The target is a response regulator from Alphaproteobacteria.

Target sequence: MVVDDSVVIRGLIGRWVDEERATAVVASHRNGRLAVEDVKRANPDVVVLDIEMPDMDGLTALPLLLKEKPGLVVIIASTLSRRNAEISLKALSLGAADYVPKPEGNSRVTTSPEFRRELIEKIISLGERARRRGQRPMSATLAMQARSASAPA

Starting binder: SEAERRARAVIERAVRLLDGGDLEELVRLIEQIARFLNDDDEEVREFARRKLREEMDAYERRKAAQ

In silico complex, binder last:
Amino acid sequence: MVVDDSVVIRGLIGRWVDEERATAVVASHRNGRLAVEDVKRANPDVVVLDIEMPDMDGLTALPLLLKEKPGLVVIIASTLSRRNAEISLKALSLGAADYVPKPEGNSRVTTSPEFRRELIEKIISLGERARRRGQRPMSATLAMQARSASAPA
Amino acid sequence: SEAERRARAVIERAVRLLDGGDLEELVRLIEQIARFLNDDDEEVREFARRKLREEMDAYERRKAAQ
């Protein structure tokens, strides 16, 4: 799930996620309220949550998202500033899993392979860790049981 | 534990830097805090989140009093 008030950033991150074999976009929202309303239906493994929005919807949405899906991975995306550092620490204290620095301005985001790489790597790694710890993933557990039943005599 | 002592020191330093310290150091400490929050040891993860919550609550009370 991608939550960002910029249509350009939402579209770009969504495309990057869909281009990865291990990931797919299940939902995209322009604010935290819509994300909270949709999180149960969309059932994402990872939420990328922008905190550069002018209001506190991201910090308000975060505990509500975690209430709807305990163990949900929320990655904060923000530019480097003292205000955003403060908000990022607050978000981590409330249960966000990690933070990824976002380049200033939409045009720099579209041309930053470092932002793309770091974001996608964290989505994949943190999403997999959360599946192992928080969810009892039915398919992964069944696949492991099926392989054990097939392999060992 | 040693990991818990390191996490406490990193978290306390990061929150102190919110008041006007070196921003680059603050960002590096935030990355270290995130690593503790994702440590393989559940005791380390729980300690780090509790300590971070405590320090952020205290910080917000100080800001509200100003």

All structures and binding effects here are computed estimates that await experimental confirmation.

Should L23I/L37A/R49L be considered a gain-of-binding candidate? No, it is predicted to lose binding, so the starting design remains the incumbent. In binder helix 2, Ile23 keeps the contacts with target Ser81 and Arg82 and adds Leu80, but Ala37 gives up leucine's packing against target Leu92. In helix 3, Leu49 cannot make arginine's hydrogen bond to the Leu92 backbone. The losses around Leu92 probably matter most, although no mutation is tested separately.

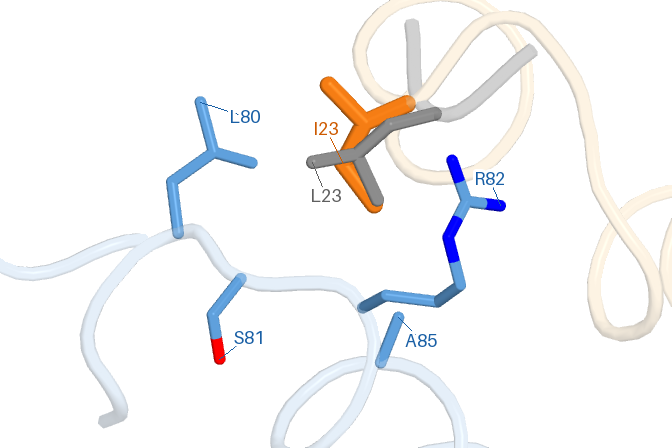
L23I beside target Leu80, Ser81, Arg82 and Ala85, with the old side chain gray, the new one orange and target residues blue. Only one of the repeated predictions is pictured each time, with dashes for its possible hydrogen bonds; the text follows the consensus of the predictions, so the two can differ.

Does the D22G candidate lose affinity for the target? No, predicted affinity is preserved, and the incumbent stays. This binder loop position only grazes target Arg82 as either aspartate or glycine, so removing the negative charge sacrifices no steady salt bridge.

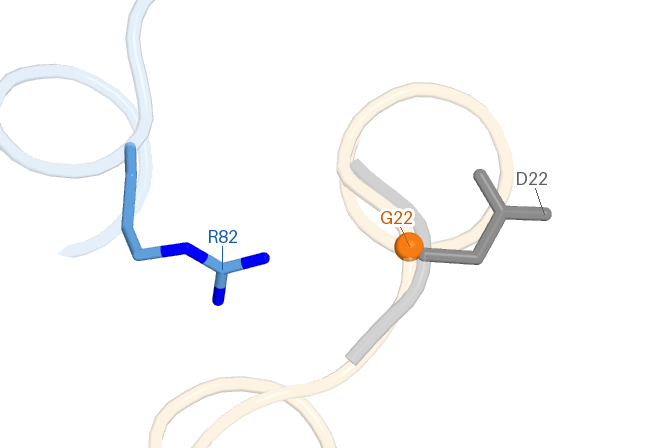
D22G near target Arg82.

What's the likely effect of R45Y/R49Y/M56Q? A large loss in binding is predicted. These helix 3 mutations leave the binder without a reliable placement, so only the old contacts offer clues. Binder Arg45 has no steady partner in the incumbent, but Arg49 bonds to the backbone of target Leu92, and Met56 lies against target Leu89, Lys90 and Ser93. A rigid ring at 49 and a polar amide at 56 may each fit poorly.

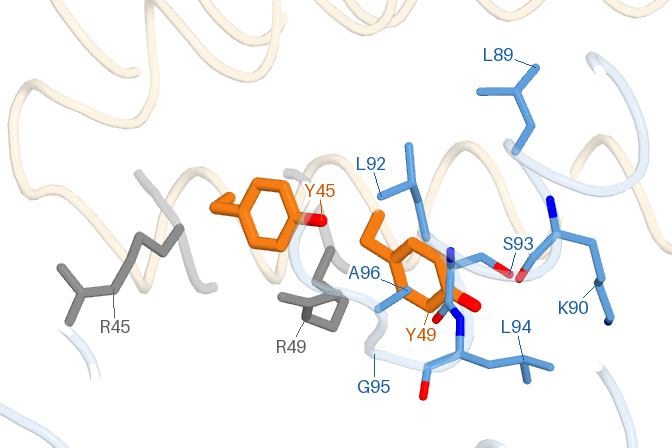
R49Y and R45Y laid onto the earlier design's pose, near target Leu89, Leu92, Ser93 and Gly95.

How would you describe the impact of L52V/M56L/Y59A on binding? Negative, according to the prediction. In binder helix 3, Val52 trades target Leu92 for Leu89, Leu56 no longer reaches target Ser93, and Ala59 loses tyrosine's hydrogen bond and packing with target Glu86. Binder Arg49 also loses its bond to the target backbone. Shortening these side chains together plausibly loosens the helix's fit.

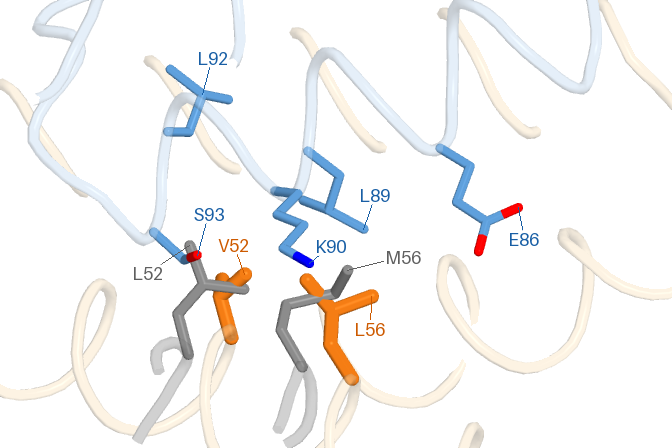
M56L and L52V with target Glu86, Leu89, Lys90, Leu92 and Ser93.

Does I30V bring about stronger binding than that of the incumbent? No; computed binding matches it, and the mutation is set aside. Valine, one carbon smaller, still packs from helix 2 against target Leu89 and Tyr99. It loses the contact with target Ala85, which appears dispensable at this position.

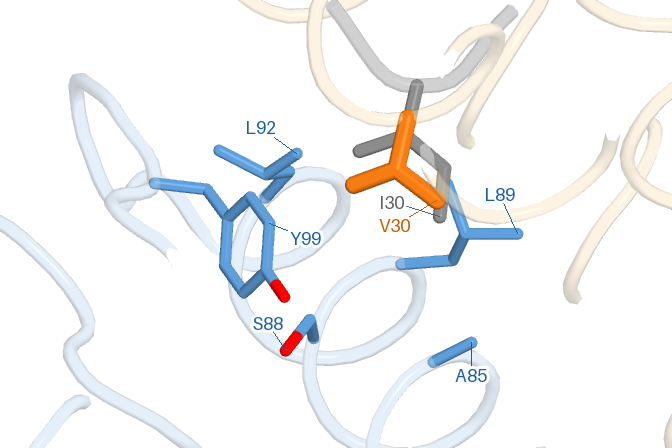
I30V among target Ala85, Ser88, Leu89, Leu92 and Tyr99.

Should Y59H count as a gain-of-binding mutation? No, it is predicted to be neutral and is not kept. Histidine in helix 3 retains the hydrogen bond to target Glu86 without tyrosine's packing, while binder Lys63 gains a salt bridge to the same glutamate. Polar contacts seem sufficient here.

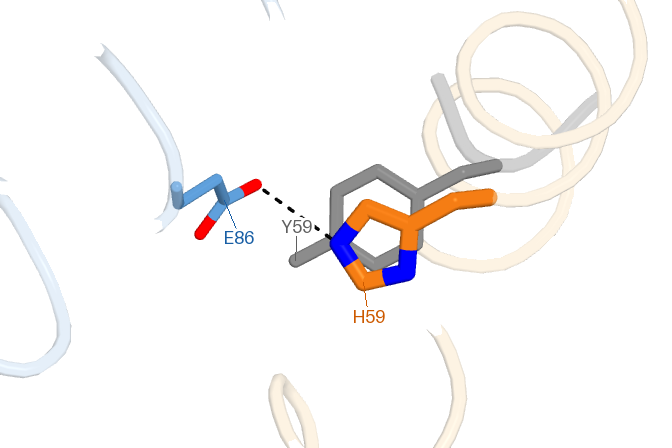
Y59H beside target Glu86.

Does the V27A/D39Y/R53N candidate lose affinity? No, modelled affinity holds level, leaving the incumbent in place. Binder Ala27 in helix 2 still meets target Leu80. Loop position 39 has no steady contact before or after, and position 53 in helix 3 only brushes target Ser93 with either side chain, so little is given up.

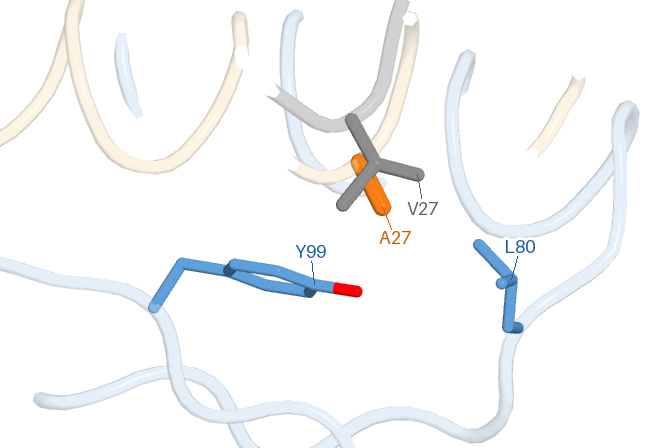
V27A with target Leu80 and Tyr99.

What's the likely effect of E31L? A gain in binding is predicted, and this candidate becomes the incumbent. Binder Glu31 in helix 2 has no steady target contact, whereas leucine packs against target Tyr99. Binder Val27 also picks up target Pro101, and binder Asn38 meets target Leu126. A nonpolar side chain suits an aromatic ring better than a carboxylate does, so the gain probably comes from extending the hydrophobic patch.

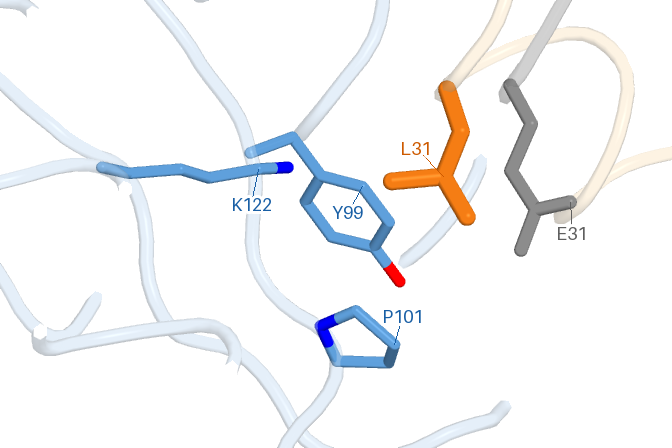
E31L with target Tyr99, Pro101 and Lys122.

How would you describe the impact of R53K? Negligible, by the computed estimate, so Arg53 stays. In the new incumbent, this helix 3 arginine hydrogen-bonds to the backbone of target Ser93. Lysine keeps the charge but only skims that serine, suggesting that the bond contributes little.

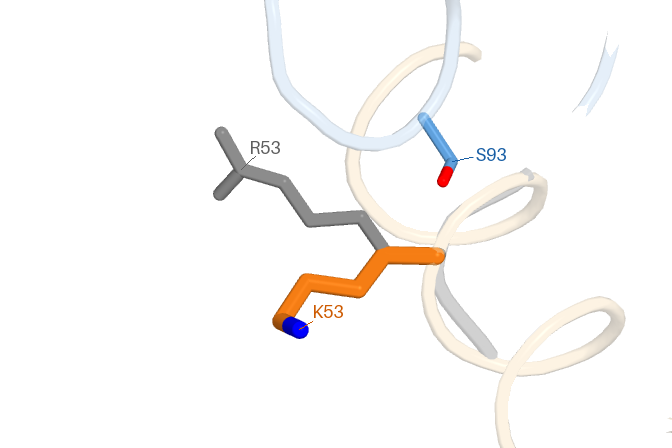
R53K beside target Ser93.

Does K63R yield stronger binding than the incumbent's? No; predicted binding is about equal, and the candidate is not adopted. Binder Lys63 in helix 3 has no steady partner, while arginine forms a salt bridge with target Glu86. An exposed ion pair may barely repay the cost of displacing water and ordering a long side chain.

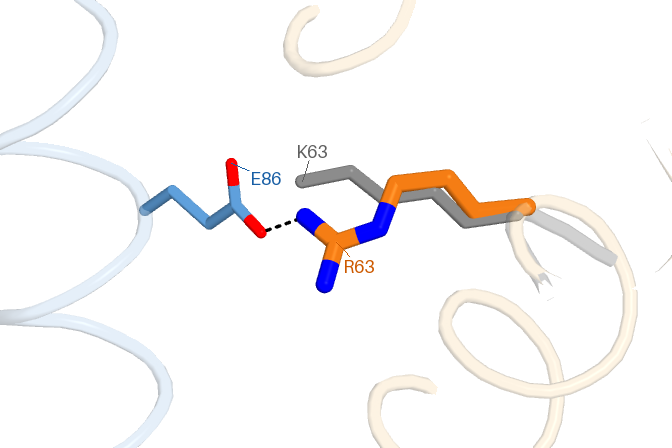
K63R beside target Glu86.

Should L31M/I33A/L37D be considered a gain-of-binding candidate? No, it is predicted to lose a great deal of binding. In binder helix 2, Met31 still packs against target Tyr99 and adds Pro101, while Ala33 loses only a glancing contact with target Leu89. Asp37 abandons the packing against target Leu92 and brings a charge to a nonpolar site. That makes L37D the likeliest cause, though it is not isolated.

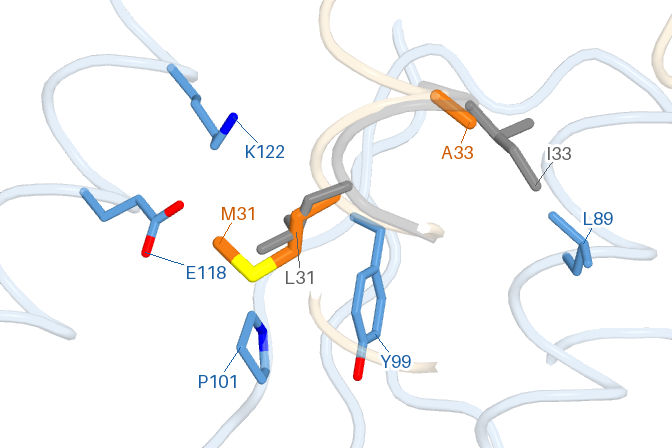
L31M and I33A with target Leu89, Tyr99, Pro101, Glu118 and Lys122.

Does the V10T candidate lose affinity for the target? No, affinity is expected to be preserved, and the incumbent is unchanged. Threonine adds a hydroxyl to helix 1 while keeping valine's branched shape, and neither residue makes steady contact with the target.

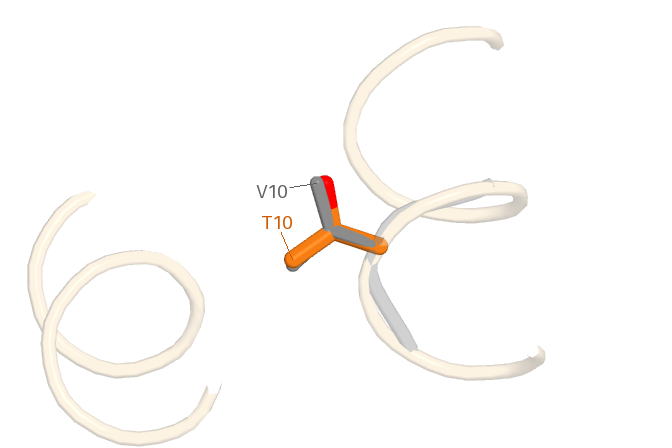
V10T, with no target residue close enough to draw.

What's the likely effect of R16A? No real change in binding is predicted, so Arg16 stays. Neither side chain at this helix 1 position engages the target. Elsewhere, binder Arg45 comes close to the similarly charged target Arg129, without an evident net penalty.

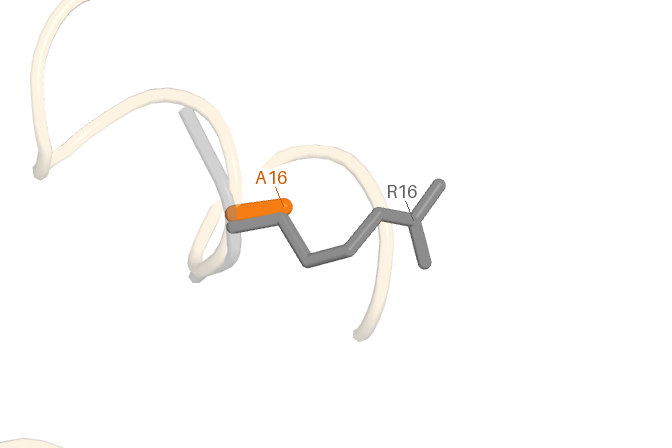
R16A, with no target residue near enough to show.

How would you describe the impact of I33V/A34G/K63R on binding? Negligible in the prediction, and the candidate is dropped. In binder helix 2, Val33 swaps a faint contact with target Leu89 for one with Leu92, and Gly34 loses most of alanine's contact with target Asp98. Binder Arg63 only grazes target Glu86 this time. These positions appear to bear little load.

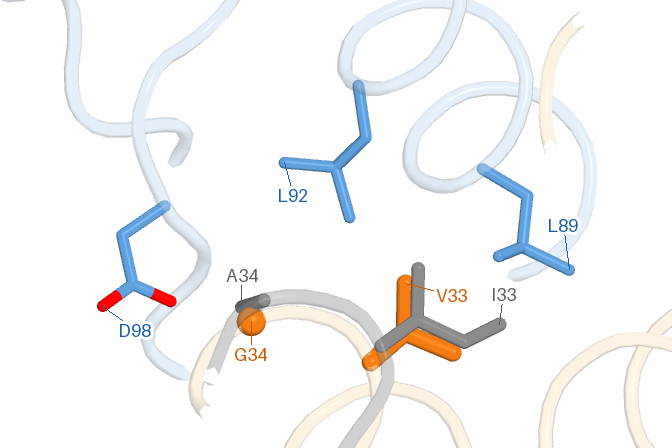
A34G and I33V with target Leu89, Leu92 and Asp98.

Does L17I/L23E/I30K bring about stronger binding than that of the incumbent? No, predicted binding weakens. Binder Ile17 in helix 1 loses the backbone hydrogen bond to target Arg82. In helix 2, Glu23 exchanges packing against Arg82 for a bond to its backbone, and Lys30 keeps isoleucine's packing partners while bonding to target Ser88 and Tyr99. The new bonds may not repay burying charges where nonpolar residues sat, but the loss at 17 could also contribute.

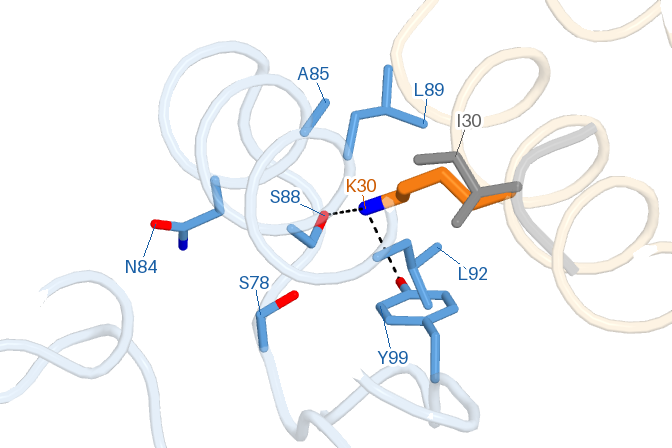
I30K among target Ala85, Ser88, Leu89, Leu92 and Tyr99.

Should L18I/L37F/L52I count as a gain-of-binding candidate? No, its computed effect is neutral, and the incumbent stands. Binder Ile18 in helix 1 still meets target Glu86 and Leu89, and Phe37 in helix 2 still covers target Leu92. Ile52 in helix 3 keeps target Ser93 but loses Leu92, and binder Asn38 loses its bond to the backbone of target Ala97. The swaps are probably tolerated because they preserve most of the nonpolar packing.

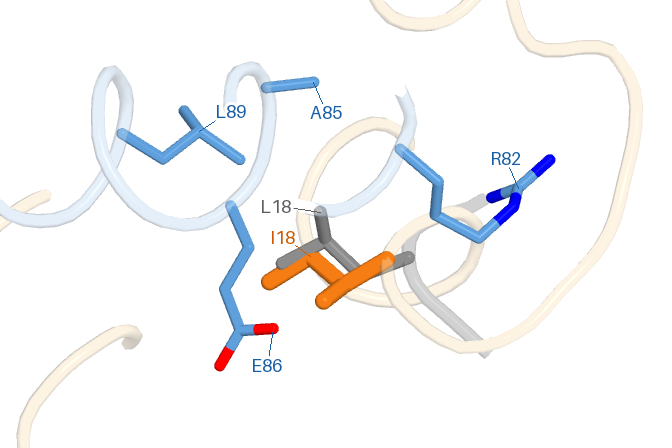
L18I with target Arg82, Ala85, Glu86 and Leu89.

Does the L17P candidate lose affinity? Yes, a loss is predicted. The backbone of binder Leu17 hydrogen-bonds to target Arg82, which proline scarcely reaches. Proline may also distort the end of helix 1. Isoleucine here loses the same bond in the earlier combination, suggesting that this side chain helps position the backbone.

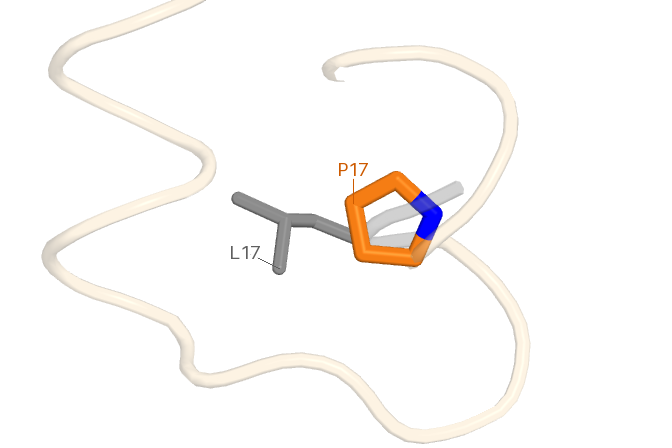
L17P, with no target residue close enough to draw.

What's the likely effect of E2R/E12R/K63R? A predicted gain in binding, which makes this the new incumbent. Binder Arg63 again forms a salt bridge with target Glu86, while positions 2 and 12 in helix 1 have no steady target contact before or after. Since K63R alone is neutral, the contacts do not explain the gain. The charge reversals may alter long-range electrostatics or the binder's own stability, but the credit belongs to the set.

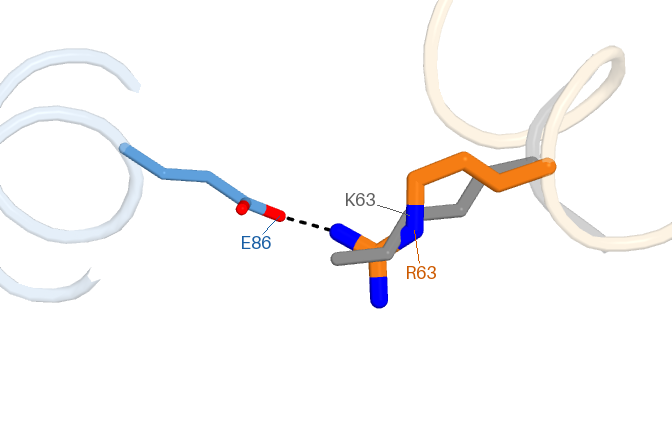
K63R with target Glu86.

How would you describe the impact of Q32E on binding? Most likely negligible, as computed, and the mutation is not kept. This helix 2 position has no steady target contact as either an amide or an acid.

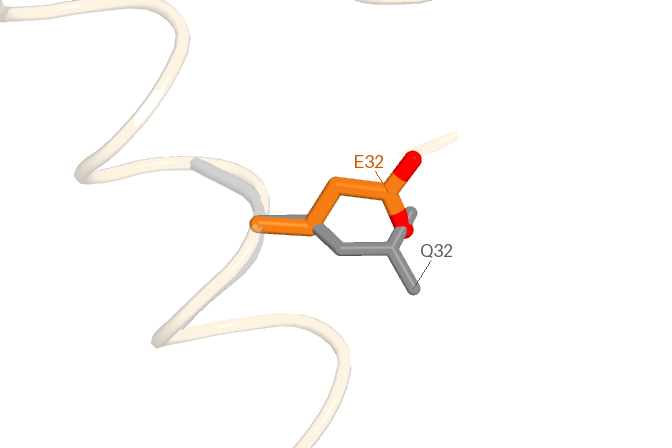
Q32E, with no target residue near enough to show.

The best design overall carries E2R/E12R/E31L/K63R and is predicted to bind better than the starting binder.

Final sequence: SRAERRARAVIRRAVRLLDGGDLEELVRLILQIARFLNDDDEEVREFARRKLREEMDAYERRRAAQ

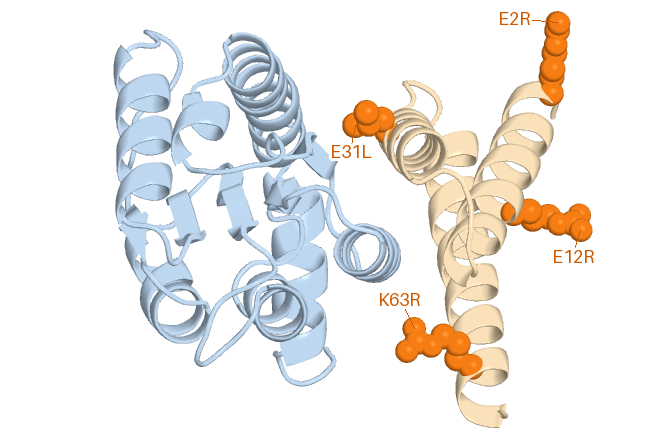
The final complex, with the target pale blue, the binder pale orange and side chains that differ from the start as orange spheres.

The predictions favor a binder that covers the target's Ala85, Leu89, Leu92 and Tyr99 with nonpolar side chains, supplied here by binder positions 18, 26, 30, 31, 37, 52 and 56. Leucine at 31, against target Tyr99, is the only mutation that improves predicted binding on its own. Size has some latitude: valine is tolerated at 30, as is phenylalanine at 37 together with isoleucines at 18 and 52.

Around this patch, the predictions favor keeping binder Leu17, whose backbone bonds to target Arg82, and binder Arg49, which bonds to the target backbone at Leu92. Target Glu86 is suited by a hydrogen-bonding tyrosine or histidine at binder position 59. Arginine at 63 can pair with it too, but comes with a predicted gain only alongside Arg2 and Arg12.

The predictions disfavor proline at binder position 17. On the less direct evidence of combined mutations, they also disfavor charges at 23, 30 or 37, alanine at 37, replacing Arg49, and shortening 52, 56 and 59 together.